# A minibinder against a TfoX/Sxy family protein

The binder covered a mostly helical surface where hydrophobic side chains lay among charged and polar ones. That surface belonged to a TfoX/Sxy family DNA transformation protein from Microbacteriaceae, possibly a single domain of it. All structures and outcomes here were computed, and none was tested experimentally.

Target sequence: MTCALAEVVNIGPRLAAGLRGIGIDDLEELRREGAMPVWERLRRVDSFDCVHSLLALEGAIQGVRWHLLPVERRTELADFARRRNS

Starting binder, 91 residues: MRREFDELRRRADAIADEQLDAFEGEHGETARARGEVAEPYAEVRAAGERLARIFQRRLARARTRHEKHDVLYEFESALYDYIAEVRRRLQ

Computed backbone of the complex, before any changes:
Amino acid sequence: MTCALAEVVNIGPRLAAGLRGIGIDDLEELRREGAMPVWERLRRVDSFDCVHSLLALEGAIQGVRWHLLPVERRTELADFARRRNS
Amino acid sequence: MRREFDELRRRADAIADEQLDAFEGEHGETARARGEVAEPYAEVRAAGERLARIFQRRLARARTRHEKHDVLYEFESALYDYIAEVRRRLQ
């Protein structure tokens, strides 16, 4: 069963449109690709290169609001984003 | 600096309201009638104010969009983690 991206936790209409623009059309595809690789493709679109976007993707993959991700995972993702944006 | 504090305060209040609604859903209207929700909510709002004071200068000094978002992430993460601790004490 395919879940529309805009109905997935952490994913609003703008992020869903961004994901579709890079060829990610549903949650199954997002899970298969992974948050970090997808975010690296998304960051070439100005509005989706912040740490919140990366956390949103990982939370969506795990099925939780981003703030419920373990602190270690949030820290890892934030460090990854900072390195890419510095 | 008042602008940055007000922005952080608004974000904290929105988070507090969200978490109050979630708490009330778990504990029902009976808890509200007895005032059991008011103390945790006041505690969360006070934490939001303290965090806003701590973070306002960092937000004001942020020069890029990425720096601003990073400060906001740290602020929100800290508040959510505090609220999670408050909720654990109530269980």

The binder presented mainly its third helix, along with E18 from its first. Its Y73 lay against target V51, L55, W66 and A78, and salt bridges reached target D49, R65, R74 and R82. Every swap below refers to the binder and was made on the best design so far, initially the starting one.

## Trial 1

The Y73→F/S77→E variant seemingly had far lower predicted affinity than the starting design. Phenylalanine kept the ring that had rested on target V51, L55, W66 and A78, shedding only its hydroxyl. Glutamate put a longer, charged side chain where serine had just grazed target W66 and R74. No reliable pose emerged, and either swap could have been responsible.

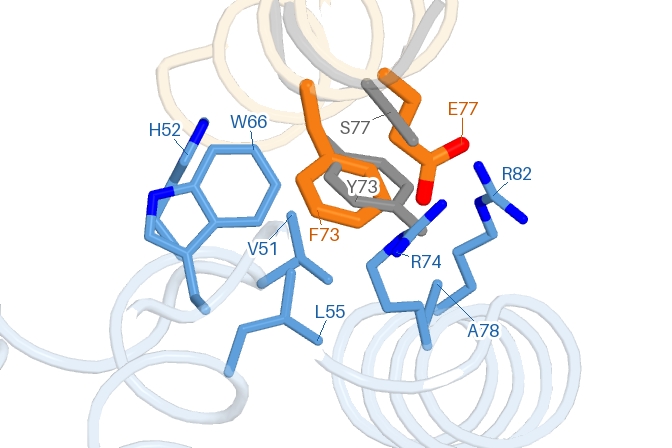
Y73→F/S77→E laid onto the earlier pose near target V51, L55, W66 and R74, with old side chains gray, new ones orange and target residues blue. Only one of the repeated predictions is pictured each time, with dashes for its possible hydrogen bonds; the description keeps to bonds found in a majority of the models.

## Trial 2

Predicted affinity for H66→T/Y73→F fell steeply, and the binder could not be placed with confidence. Binder H66 had hydrogen-bonded to target D49 and packed against D49 and N85, contacts that a short threonine might not reach. Since both trials so far included F73, the hydroxyl's removal also remained a suspect.

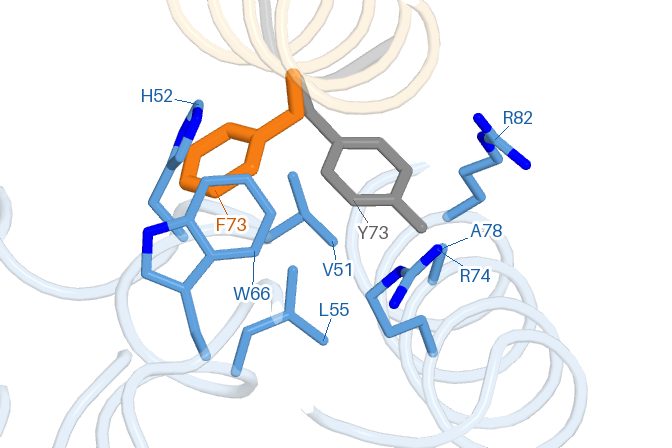
Y73→F laid onto the earlier pose among target V51, L55, W66 and A78.

## Trial 3

With R65→Q/Y80→L, the binder was modelled as holding the target much more loosely, in no dependable orientation. Glutamine lacked the charge for binder R65's salt bridge to target D49. Leucine lacked the flat ring that Y80 had set against target W66 and H67. Both losses plausibly mattered.

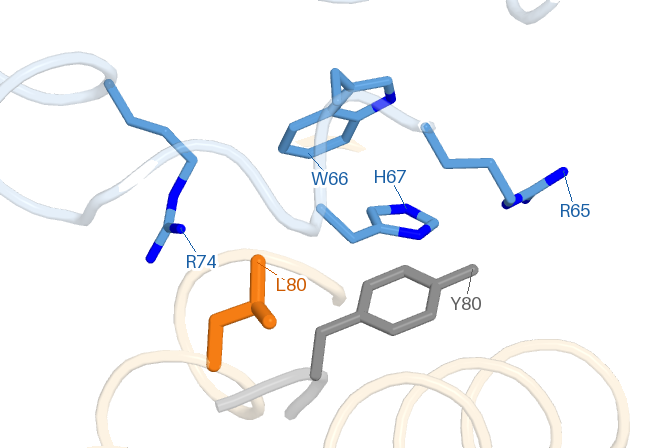
Y80→L beside target W66 and H67.

## Trial 4

There was reason to expect much weaker binding from H66→F/D81→P, whose pose was uncertain. Phenylalanine offered a ring but could not repeat histidine's hydrogen bond to target D49. Proline gave up the salt bridge from D81 to target R74 and, lacking a backbone amide hydrogen, may have distorted the third helix.

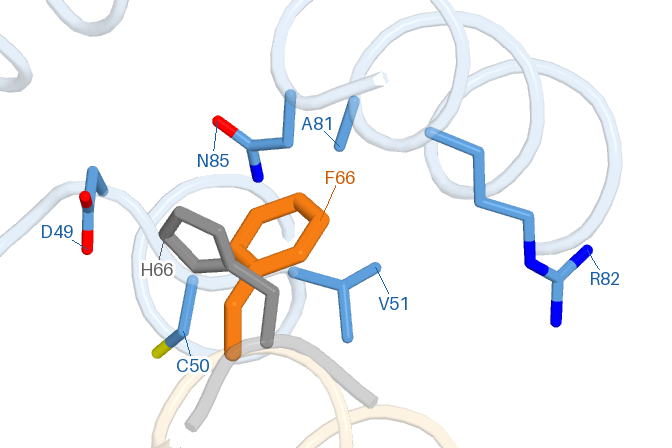
H66→F laid onto the earlier pose near target D49, C50 and N85.

## Trial 5

Y73→F/E74→R was tried, and binding rose according to the model, making this the best design so far. F73 retained tyrosine's packing on target V51, L55, W66 and A78 and added target R74. At binder position 74, glutamate's salt bridge to target R82 gave way to one from arginine to target D79, despite leaving a like charge near R82.

The hydroxyl was therefore dispensable here, which shifted suspicion in trials 1 and 2 toward S77→E and H66→T. The gain itself could not be assigned to either swap alone.

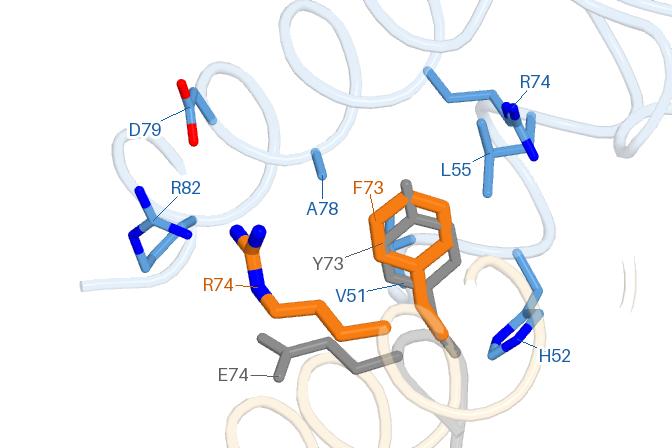
Y73→F/E74→R with target V51, L55, A78, D79 and R82.

## Trial 6

L72→M/S77→I appeared, in the prediction, to have far less affinity than the trial 5 design. Binder L72 had only brushed target H52, whereas S77 by now hydrogen-bonded to target R74. Isoleucine removed the hydroxyl and added branched bulk, making it the likelier cause, although there was no trustworthy pose to confirm this.

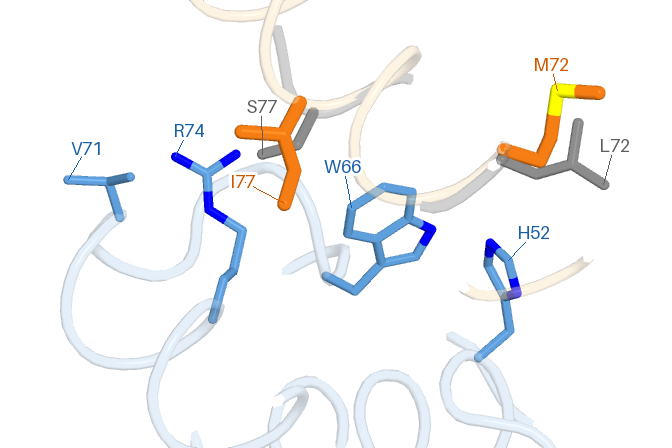
L72→M/S77→I laid onto the earlier pose near target H52, W66 and R74.

## Trial 7

Computed affinity for Q19→N/R65→M dropped a long way, leaving the binding mode unresolved. Q19, on the binder's first helix, had made only glancing contact with target R65 and H67. Methionine kept much of binder R65's length but could not form its salt bridge to target D49. Together with trial 3, this suggested that the charge mattered.

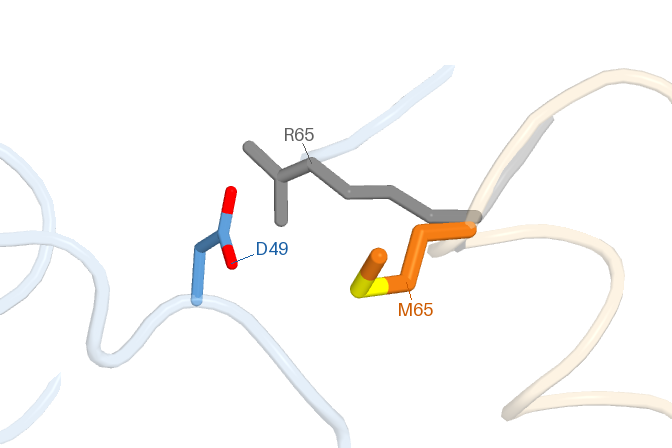
R65→M beside target D49.

## Trial 8

For F73→R/Y80→E, the model indicated a much looser hold on the target and no convincing pose. Both rings flanking target W66 had become charged side chains. Arginine at position 73 probably suited hydrophobic target V51 and L55 poorly, while glutamate offered little to replace Y80's packing on target W66 and H67.

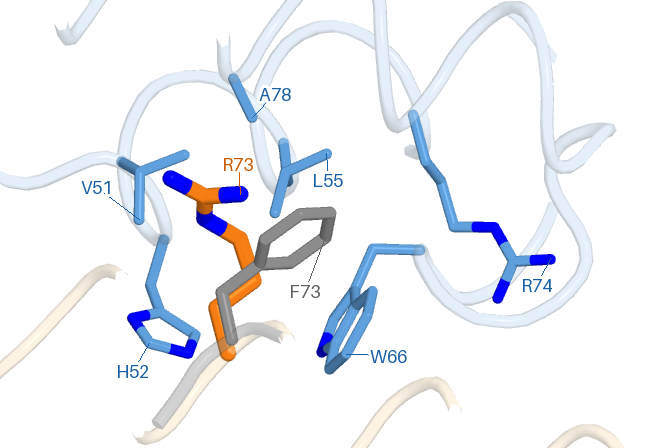
F73→R laid onto the earlier pose among target V51, L55, W66 and A78.

## Trial 9

E18→D/S77→D was expected to weaken binding greatly, and the complex was not confidently predicted. Aspartate preserved E18's charge but shortened its reach toward its salt-bridge partner, target R65. At position 77, an acid might have been expected to pair with target R74. As in trial 1, however, the variant fared badly, perhaps because the site had little room beyond serine.

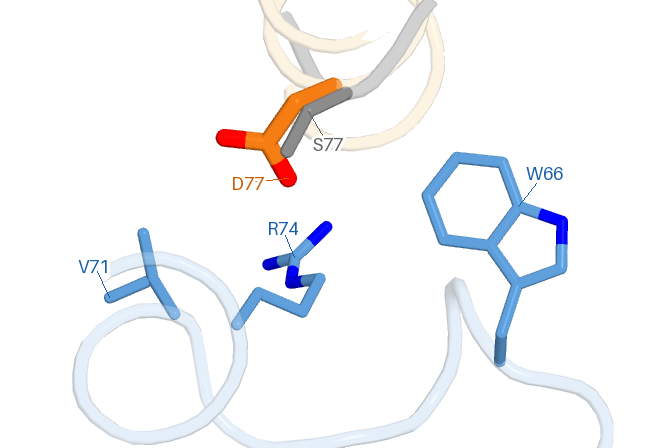
S77→D laid onto the earlier pose near target W66, V71 and R74.

## Trial 10

When T30→S/D81→T was tried, modelled binding rose above that of the trial 5 design, and both swaps were carried forward. Binder position 30, in a loop, had no steady target contact before or after. At position 81, the salt bridge to target R74 became a hydrogen bond from threonine.

Elsewhere, binder F73 gained packing on target H52, the S77 backbone gained a hydrogen bond to target R74, and E76 lost its packing on target W66. The helix may have seated a little differently, though neither swap was tested alone.

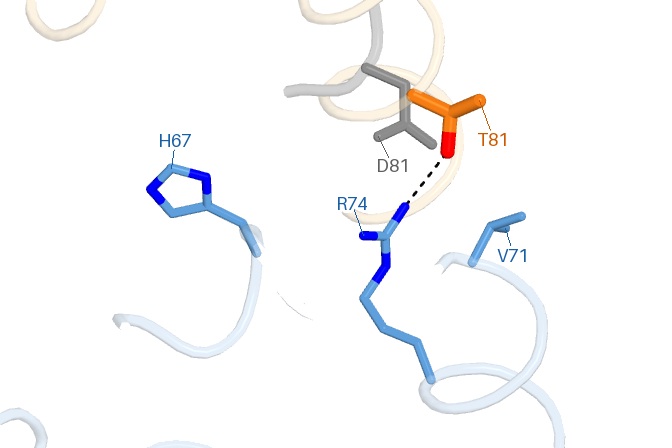
D81→T with target H67, V71 and R74.

## Trial 11

The predicted affinity of E18→R/R74→V seemed far below that of the trial 10 design, with no settled pose. Arginine at position 18 faced target R65 with a like charge where there had been a salt bridge. Valine relieved binder R74's possible repulsion from target R82, but also forfeited its pairing with target D79.

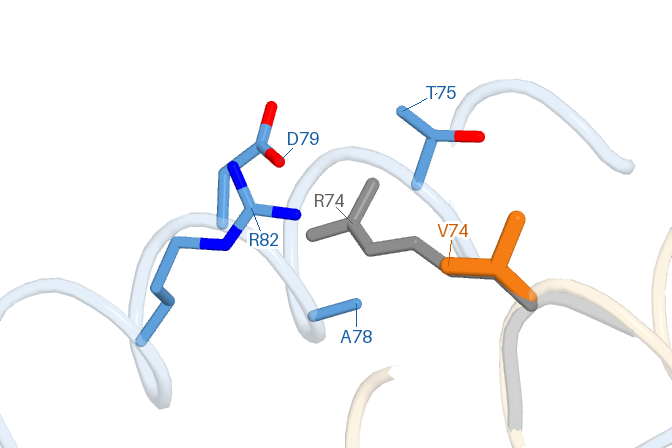
R74→V laid onto the earlier pose near target A78, D79 and R82.

## Trial 12

Predicted affinity went down sharply for R74→I/E76→Q, and the binder's placement became unreliable. Isoleucine, like valine, could not bridge to target D79. Glutamine could in principle have kept E76's hydrogen bond to target H52, so either the lost bridge dominated or the acidic group at position 76 also counted.

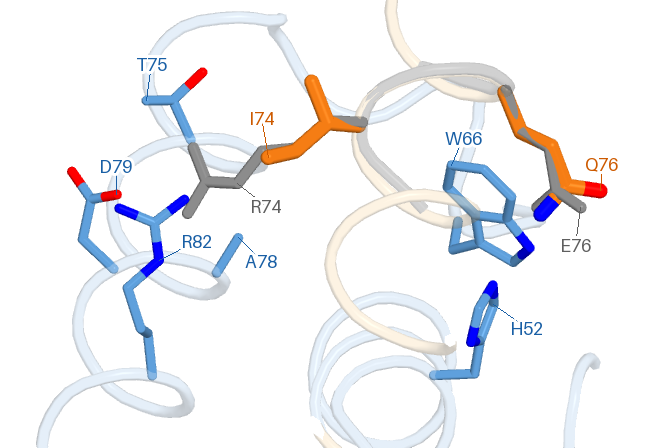
R74→I/E76→Q laid onto the earlier pose near target H52, D79 and R82.

## Trial 13

As for H66→N/E76→N, the computed grip on the target was much looser and the pose doubtful. Asparagine could still form hydrogen bonds, but it was smaller than either original residue. It may have fallen short of target D49 and N85 from position 66, or of target H52 from position 76.

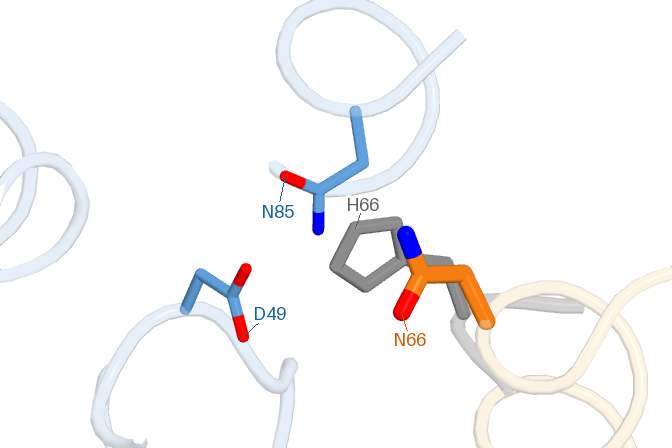
H66→N laid onto the earlier pose beside target D49 and N85.

## Trial 14

The prediction gave reason to expect far weaker binding with D70→N/R74→M, for which no firm pose was found. These swaps neutralized the binder's side of the salt bridges from D70 to target R82 and from R74 to target D79. Roughly preserving shape without charge was apparently not enough, at one position or both.

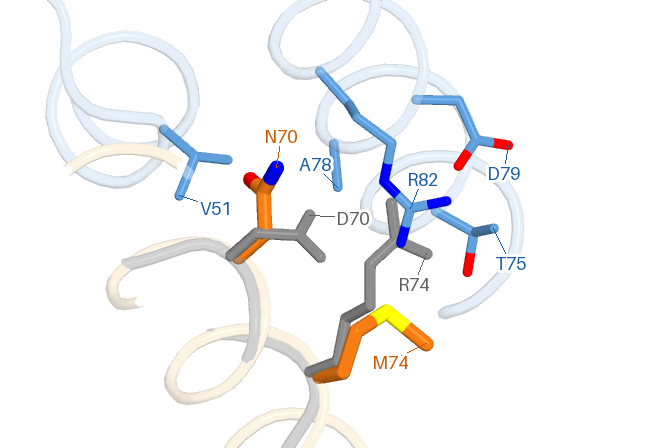
D70→N/R74→M laid onto the earlier pose near target D79 and R82.

## Trial 15

E18→H/D70→E was tried, and binding plunged in the model, with no credible docking arrangement. Histidine removed the acid paired with target R65. Glutamate kept D70's charge toward target R82 but lengthened the side chain. The lost charge was the simpler explanation, though a poorer fit at position 70 could not be excluded.

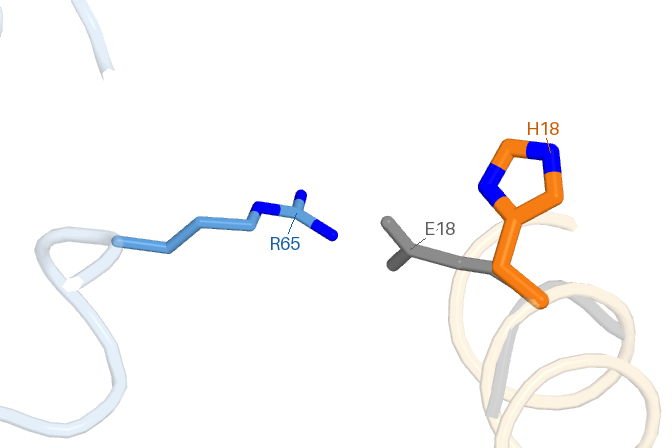
E18→H laid onto the earlier pose beside target R65.

## Trial 16

E18→W/Y80→H seemingly had much lower affinity, as predicted, than the best design so far, and its position on the target was unclear. Tryptophan replaced the salt bridge to target R65 with neutral bulk. Histidine kept a ring at position 80, but a smaller, more polar one that may have covered target W66 and H67 less well.

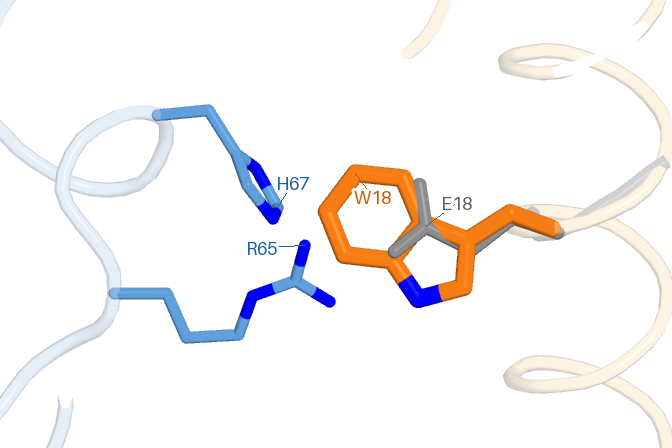
E18→W laid onto the earlier pose near target R65 and H67.

## Trial 17

Expected affinity for F73→T/S77→D declined heavily, again without a reliable pose. Threonine was probably too small to replace a ring spanning target V51, H52, L55, W66, R74 and A78. Aspartate, as in trial 9, displaced the serine that hydrogen-bonded to target R74.

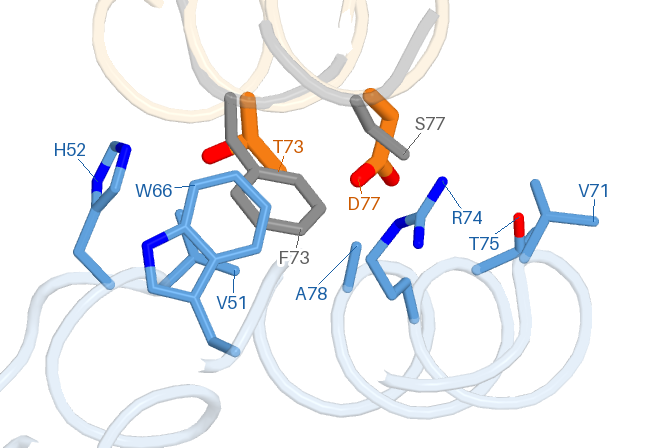
F73→T/S77→D laid onto the earlier pose near target V51, H52, W66 and R74.

## The best design

The trial 10 design was the best overall, carrying T30→S/Y73→F/E74→R/D81→T. Its predicted binding was far better than the starting design's, and its interface was modelled with confidence.

Final sequence: MRREFDELRRRADAIADEQLDAFEGEHGESARARGEVAEPYAEVRAAGERLARIFQRRLARARTRHEKHDVLFRFESALYTYIAEVRRRLQ

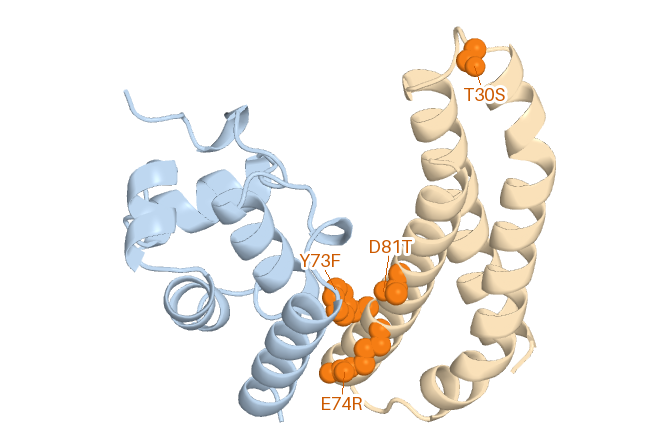
The final complex, with the target pale blue, the binder pale orange and side chains that differ from the start as orange spheres.

## What this target wants

Every trial paired its swaps, so preferences at single positions remained inferences. The predictions favored aromatic rings on the binder's third helix: F73 over target V51, L55, W66 and A78, and Y80 against target W66 and H67. Around them, they favored matched charges, with binder E18 facing target R65, binder R65 facing target D49, binder D70 facing target R82, and binder R74 facing target D79.

The favored polar contacts were binder H66 to target D49, E76 to target H52, and the small, neutral S77 and T81 to target R74. Binder H69 also packed on target C50 but was never varied.

The predictions disfavored variants that shrank or charged the rings, replaced H66 or E76, enlarged S77, put proline in the helix, or disturbed the final design's salt bridges, even through swaps that kept the charge.